# A minibinder at the surface of TrmJ

Target, the bacterial tRNA (cytidine/uridine-2'-O-)-methyltransferase TrmJ: MALKDIRVVLVETAHPGNIGATARAMKTMGLTRLVLVRPVDFPSPEASRRASGAEDLLDGALGPTTLREAVGDCRLVIGCSARTRSFRHALLNARQGAQQLIAEARGGDSVALVFGPERSGLSNADLDLCTHQVQIPTQPNFSSLNLGAAVQILSYEIYLASLAADEEKEGVPSSGTRPALQIEMDHFYAHLEWVLEQRGFLEGELREVTLTKLRRVFTRARPHSGELKLLHSILKLIVPGDPR

Starting binder, 66 residues with three helices: MDEFERLFFRFFRALADGDHEEARRLMRELRRMLKEEYKEFQEFRKEHGEDATWDDYLEDEARRAR

In silico complex, binder last:
Amino acid sequence: MALKDIRVVLVETAHPGNIGATARAMKTMGLTRLVLVRPVDFPSPEASRRASGAEDLLDGALGPTTLREAVGDCRLVIGCSARTRSFRHALLNARQGAQQLIAEARGGDSVALVFGPERSGLSNADLDLCTHQVQIPTQPNFSSLNLGAAVQILSYEIYLASLAADEEKEGVPSSGTRPALQIEMDHFYAHLEWVLEQRGFLEGELREVTLTKLRRVFTRARPHSGELKLLHSILKLIVPGDPR
Amino acid sequence: MDEFERLFFRFFRALADGDHEEARRLMRELRRMLKEEYKEFQEFRKEHGEDATWDDYLEDEARRAR
């Protein structure tokens, strides 16, 4: 069942009422896995009151203290952002994002949909952990969207995508190669950065520009574990040893 | 796939093959492209404000890459 493999992750949510609203929105649409990374005020009676009938999703929702740990076992990580900027080739609307989540979840591994703090949204560091970005389109003259409402919109589109997928009865890829886990990607990026540093490729003020471009290259390629093993071997050939 | 990406994969392959001359040549070209792109980003900030981010610039570049 694809819905149970979809993890909703809230990063540094400031208001416990939004946590409760998120739980309720998820439950109405069949999503059951809520993970809270460094919530400001949780557990909280207000979260429980706002969850109203979905309090079971709050039990055990407090997750690890880093987003990296919360999504490290996920093959797909989609960040929901209110910002107008996008990843070059990974920006999705709510429907497209929901369809992607369902398609990947049918492969049997966990996938994640990530929301940032109410005011600031996901940081650049958080977005670096995401493979795709979802932006909910809104009317341009009034574009404020509450976190709980954003979760409801995405949860609804995910539910619709799940119904469509069940009706199609499409076969699961029988022997396809899956993308690597997020933690495996993180290990690769650390190794790559270290090798490039040893070879003098990462210079001063160009460092962030270079790393951002390279992360986008490999994130778009979506390598699977075997391909990462090969890339690690190539990196070791270039500079023997491992980063710390 | 843009020109930077094509050259980077060629550079990466040259390093793996031990082709040091090709790797040096490609490294010089890649560094030149990165320096030029950084200068374009700084001009972009002058026109769009100091709060314009690298991601804002890359989005604009992506539109023009067609």

The target site is mostly helical. It combines hydrophobic residues such as F201, L206, L214 and I238 with charged ones such as E203, E205, K213 and R216. All structures and effects here are computed rather than measured, and each effect comes from comparing how predicted interfaces are rated. Every mutant is made from, and compared with, the reference, meaning the best design so far.

## Binder helix 3 and the target's F201 loop

Q: What does E61S do in binder helix 3?

A: Predicted affinity is essentially unchanged, and the starting design remains the reference. Neither glutamate nor serine makes lasting contact with the target here. Binder E37 stops resting against target K213, at no apparent cost.

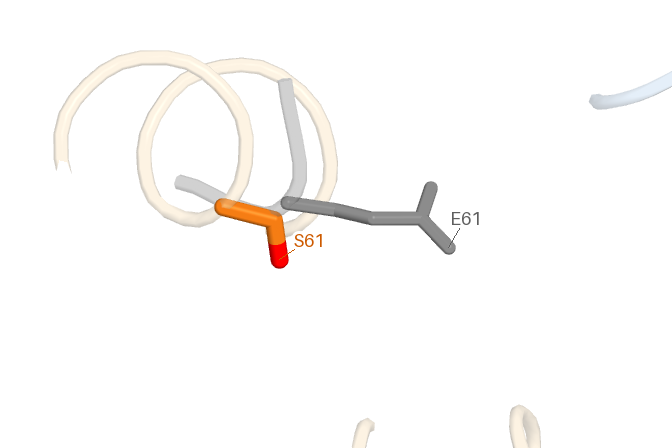
E61S, with the old binder laid onto the new pose, the old side chain gray and the new one orange; target residues, blue in close-ups, are too distant to appear. These views use one predicted model apiece and draw its polar contacts as dashes; the text follows the consensus of the predictions, so the two can differ.

Q: How does R31H, in binder helix 2, fare?

A: It is expected to enhance affinity, and this mutant becomes the reference. Arginine lies against target F201, hydrogen-bonds to the G200 backbone and forms a salt bridge with E203. Histidine instead hydrogen-bonds to the F201 backbone and to E203, and touches both residues. Binder L15 also gains contact with target R199. The compact ring may fit this loop more closely than a long, flexible arginine.

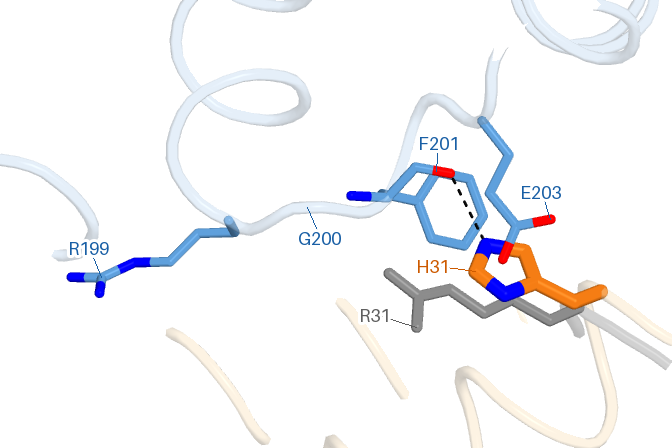
R31H with target R199, G200, F201 and E203.

## The leucines of binder helices 1 and 2

Q: What follows from L34H in helix 2?

A: The predicted effect is strongly negative, so leucine stays. In the reference it sits against target T210 and K213. The mutant cannot be placed reliably on the target, which leaves its contacts unknown, but a polar ring plausibly suits this spot less well than an aliphatic chain.

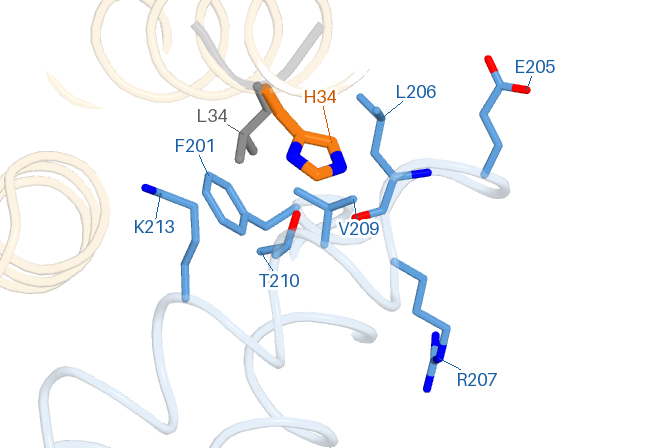
L34H laid onto the reference pose, with target residues including L206, V209, T210 and K213.

Q: What about L15I in helix 1?

A: This mutation is predicted to weaken binding and is dropped. Leucine touches target R199 and I238, while the mutant has no dependable modelled position. Since the two side chains are isomers, shape is a likelier cause than hydrophobicity.

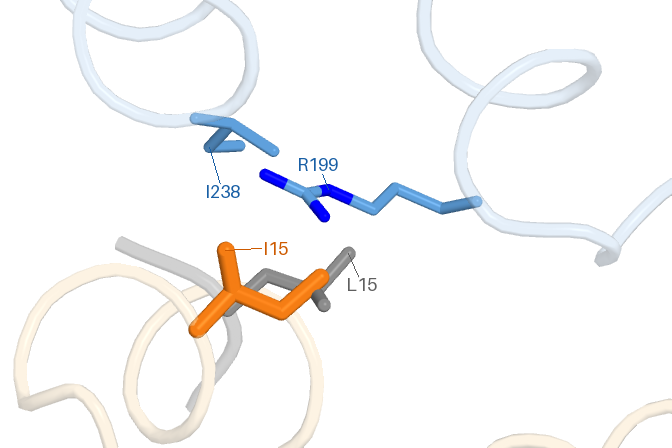
L15I laid onto the reference pose, beside target R199 and I238.

Q: How does the design respond to L30F in helix 2?

A: Expected affinity falls sharply, and the reference stands. Leucine meets target F201. How the mutant docks is uncertain, but there may be too little room for an aromatic ring.

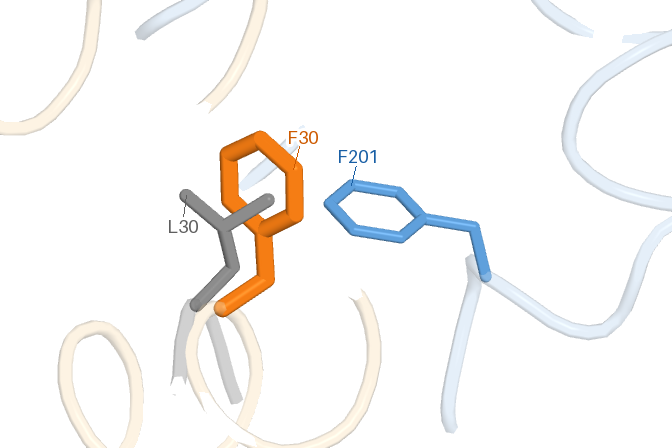
L30F laid onto the reference pose, beside target F201.

## Position 59 in binder helix 3

Q: What is the effect of E59D?

A: The predicted effect is positive, and E59D joins R31H in the reference. Glutamate has no stable partner on the target, whereas aspartate forms a salt bridge with target R216. The shorter chain probably holds the same charge in a more useful place. Contacts also appear between binder L34 and target V209, and between binder W54 and target E208.

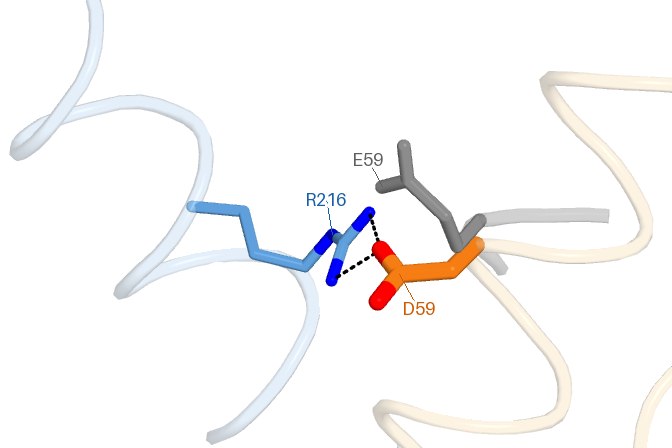
E59D with target R216.

Q: And D59P, at the same position?

A: It is expected to reduce affinity, so aspartate is kept. Proline gives up the salt bridge to target R216, and binder W54 loses touch with target T212. Both the missing charge and proline's tendency to disturb helices could contribute.

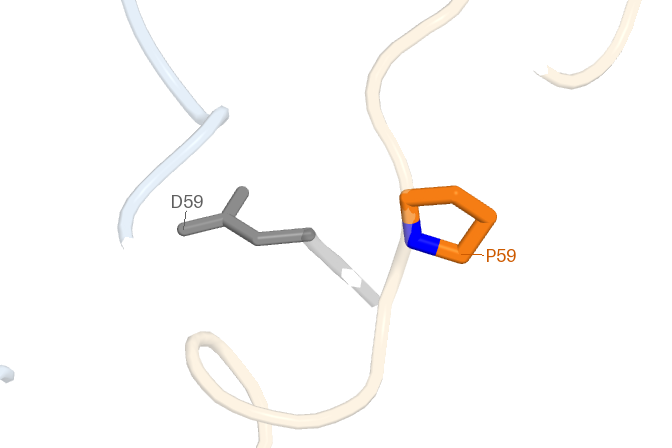
D59P, with the old binder laid onto the new pose and no target residue near enough to draw.

## The target-facing side of binder helices 1 and 2

Q: What does L34I do in helix 2?

A: Binding is predicted to weaken, and the mutation is not kept. Leucine now contacts target L206, V209 and K213; isoleucine keeps L206 but trades the others for T210. Elsewhere, binder F4 and F8 gain contacts, binder Y38 shifts from target E205 to V209, and binder W54 loses target E208. Branching next to the backbone may alter how the helix settles.

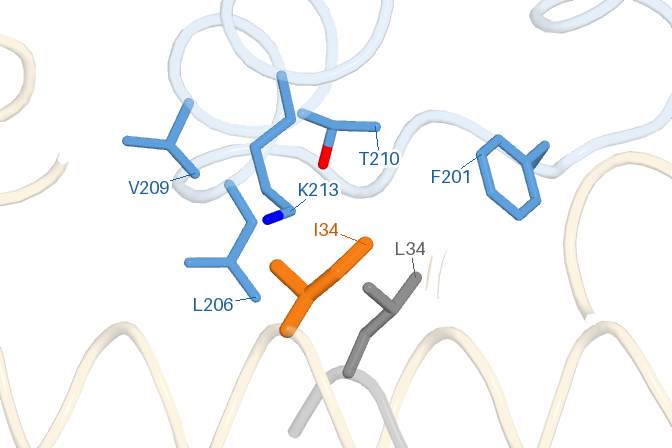
L34I with target F201, L206, V209, T210 and K213.

Q: How does L34K compare with the reference?

A: It is expected to reduce affinity greatly and is discarded. No trustworthy arrangement emerges to replace leucine's contacts with target L206, V209 and K213. Together with histidine and isoleucine, lysine suggests that position 34 needs both a nonpolar side chain and leucine's shape.

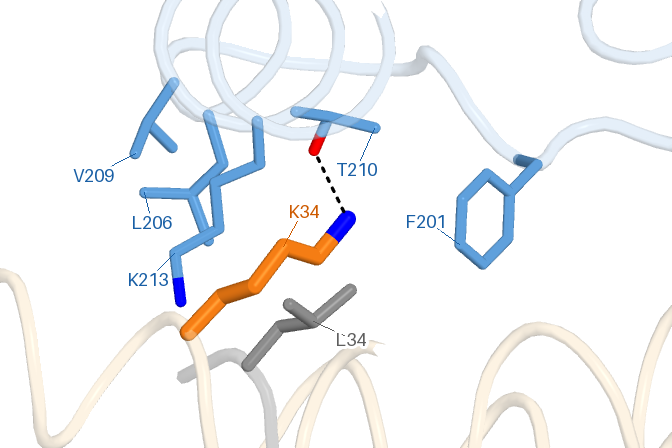
L34K amid target F201, L206, V209, T210 and K213.

Q: What happens with F8L in helix 1?

A: The predicted effect is large and negative, so F8 stays. Phenylalanine spans target L196, F201 and L214, but leucine reaches only L214. Binder F9 also loses target F218, and binder F12 loses target I234 and L235. New contacts elsewhere, including some with target S86 and F87, do not compensate. The ring seems to help seat helix 1.

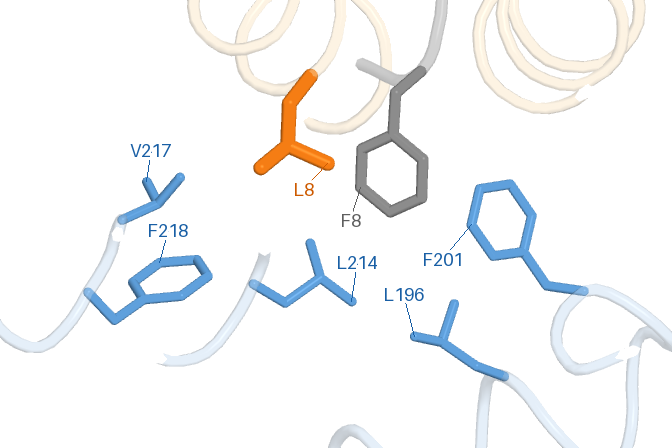
F8L with target L196, F201, L214, V217 and F218.

Q: What comes of M27S in helix 2?

A: Predicted binding holds about level, and the reference keeps methionine. Both residues touch target F201, so a long hydrophobic side chain appears unnecessary here.

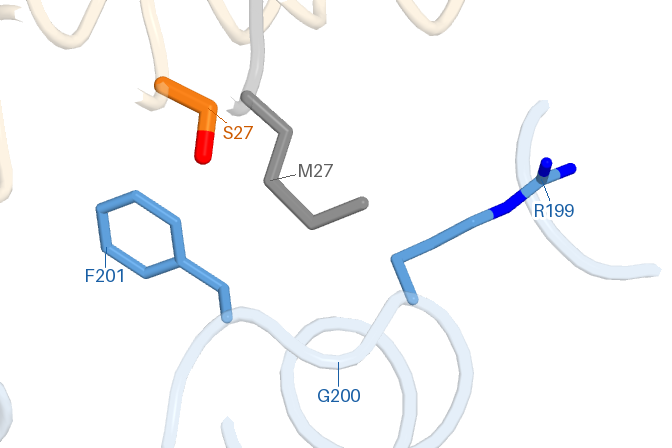
M27S with target R199, G200 and F201.

Q: How does F12Q, in helix 1, fare?

A: It is predicted to weaken binding severely and is set aside. Phenylalanine nestles against target I234, L235 and I238. The mutant's placement is unresolved, but a polar amide is probably a poor partner for this aliphatic patch.

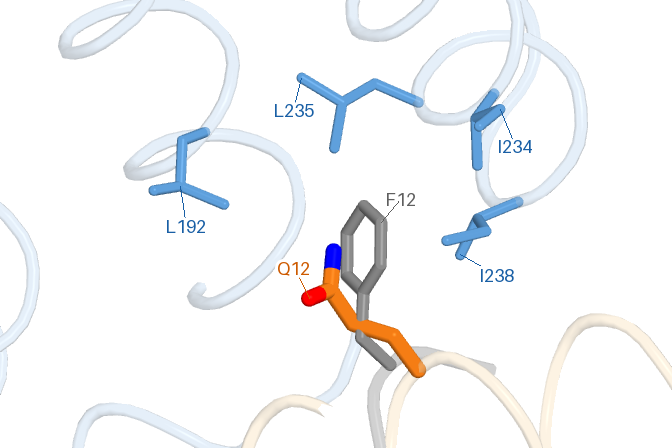
F12Q laid onto the reference pose, with target L192, I234, L235 and I238.

## Along binder helix 2

Q: What is the effect of Y38L?

A: It is predicted to strengthen binding and enters the reference alongside R31H and E59D. Tyrosine touches only target E205, while leucine touches both E205 and L206. The added hydrophobic contact is a plausible source of the gain.

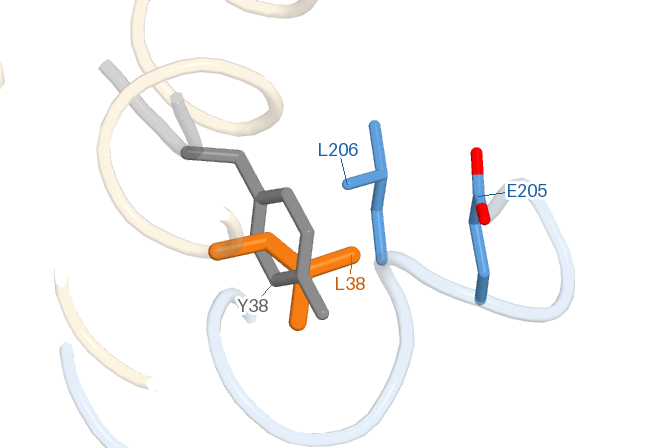
Y38L with target E205 and L206.

Q: What about F41W?

A: A steep drop in affinity is expected, so phenylalanine remains. Neither ring makes sustained contact with the target. Binder L34 gains target T210, while binder D55 and R66 lose target R88 and F87, respectively. These indirect shifts do not clearly explain so large an effect.

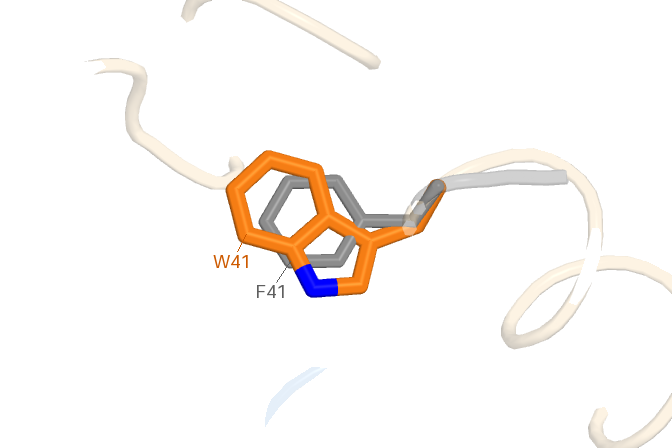
F41W, with the old binder laid onto the new pose and no target residue within drawing range.

Q: What does Q42K do?

A: The predicted effect is neutral, and the reference is unchanged. Glutamine has no regular target partner, whereas lysine forms a salt bridge with target E205. Binder L34 gains target F201, and binder R66 loses target F87. A new salt bridge need not bring a net benefit.

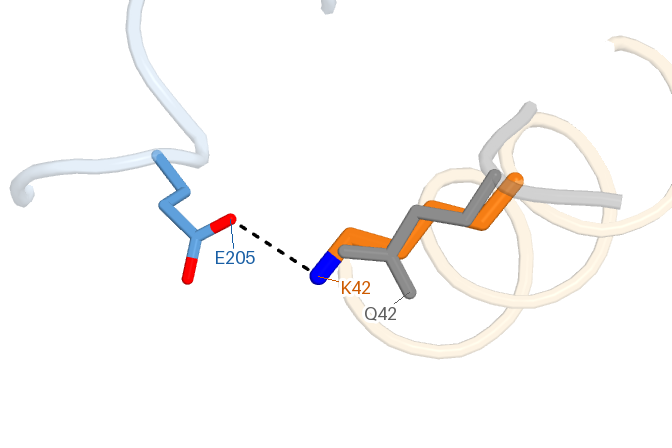
Q42K with target E205.

Q: How does the design respond to L30Y?

A: Binding is predicted to weaken greatly, and leucine is retained. Tyrosine keeps the contact with target F201 and adds a hydrogen bond to T210. However, binder H31 loses both its packing and its backbone hydrogen bond with target F201, and binder A16 loses target I238. As with L30F, aromatic bulk may crowd this region.

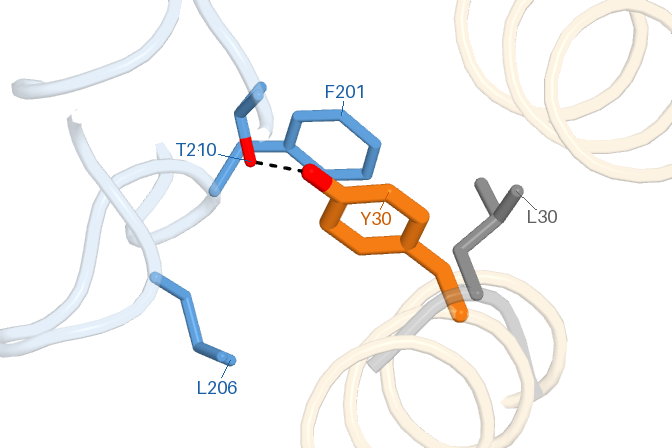
L30Y with target F201, L206 and T210.

Q: What follows from K35R?

A: Expected affinity stays about the same, so the mutation is not carried forward. Both side chains lean on target L206. Arginine adds a salt bridge to target E203, while binder R66 loses target F87; these changes may offset each other or simply matter little.

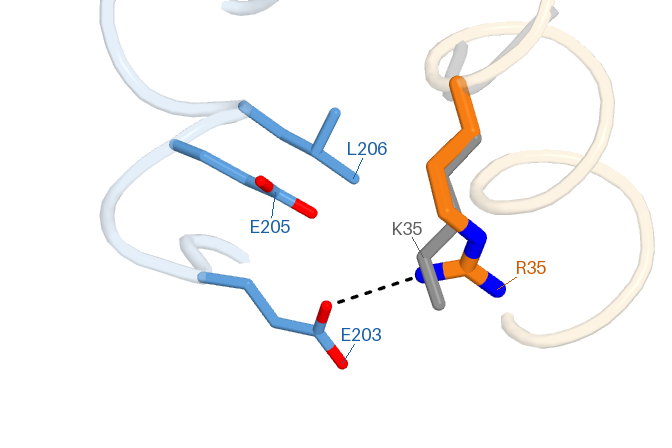
K35R with target E203, E205 and L206.

## The whole interface

The best design carries R31H, E59D and Y38L, and is predicted to bind far more strongly than the starting binder.

Its sequence: MDEFERLFFRFFRALADGDHEEARRLMRELHRMLKEELKEFQEFRKEHGEDATWDDYLDDEARRAR

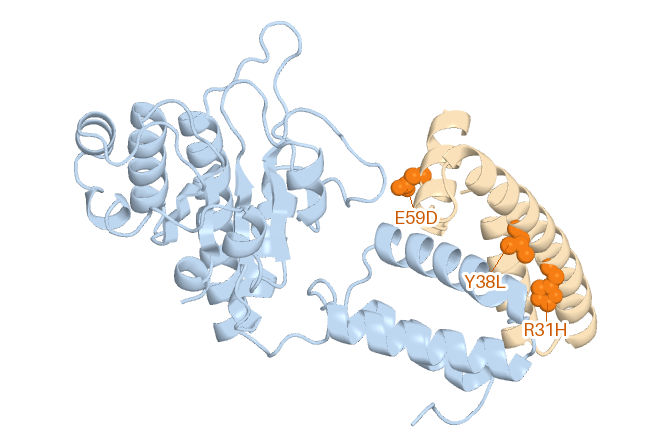
The final complex, with the target pale blue, the binder pale orange and the side chains changed by R31H, Y38L and E59D as orange spheres.

The predictions favor a closely fitted hydrophobic core. On binder helix 1, that means phenylalanine at 8 against target L196, F201 and L214, phenylalanine at 12 against target I234, L235 and I238, and leucine at 15. On helix 2, they favor leucines at 30, 34 and 38, facing the target stretch from F201 to V209. Around this core, they prefer compact polar side chains: histidine at 31 for the target's F201 backbone and E203, and aspartate at 59 for target R216.

Binder positions 27 and 61 tolerate serine, and extra salt bridges from 35 or 42 bring no predicted gain. The changes to avoid are aromatic rings at 30, isoleucine at 15 or 34, polar residues at 12 or 34, the smaller leucine at 8, tryptophan at 41 and proline at 59.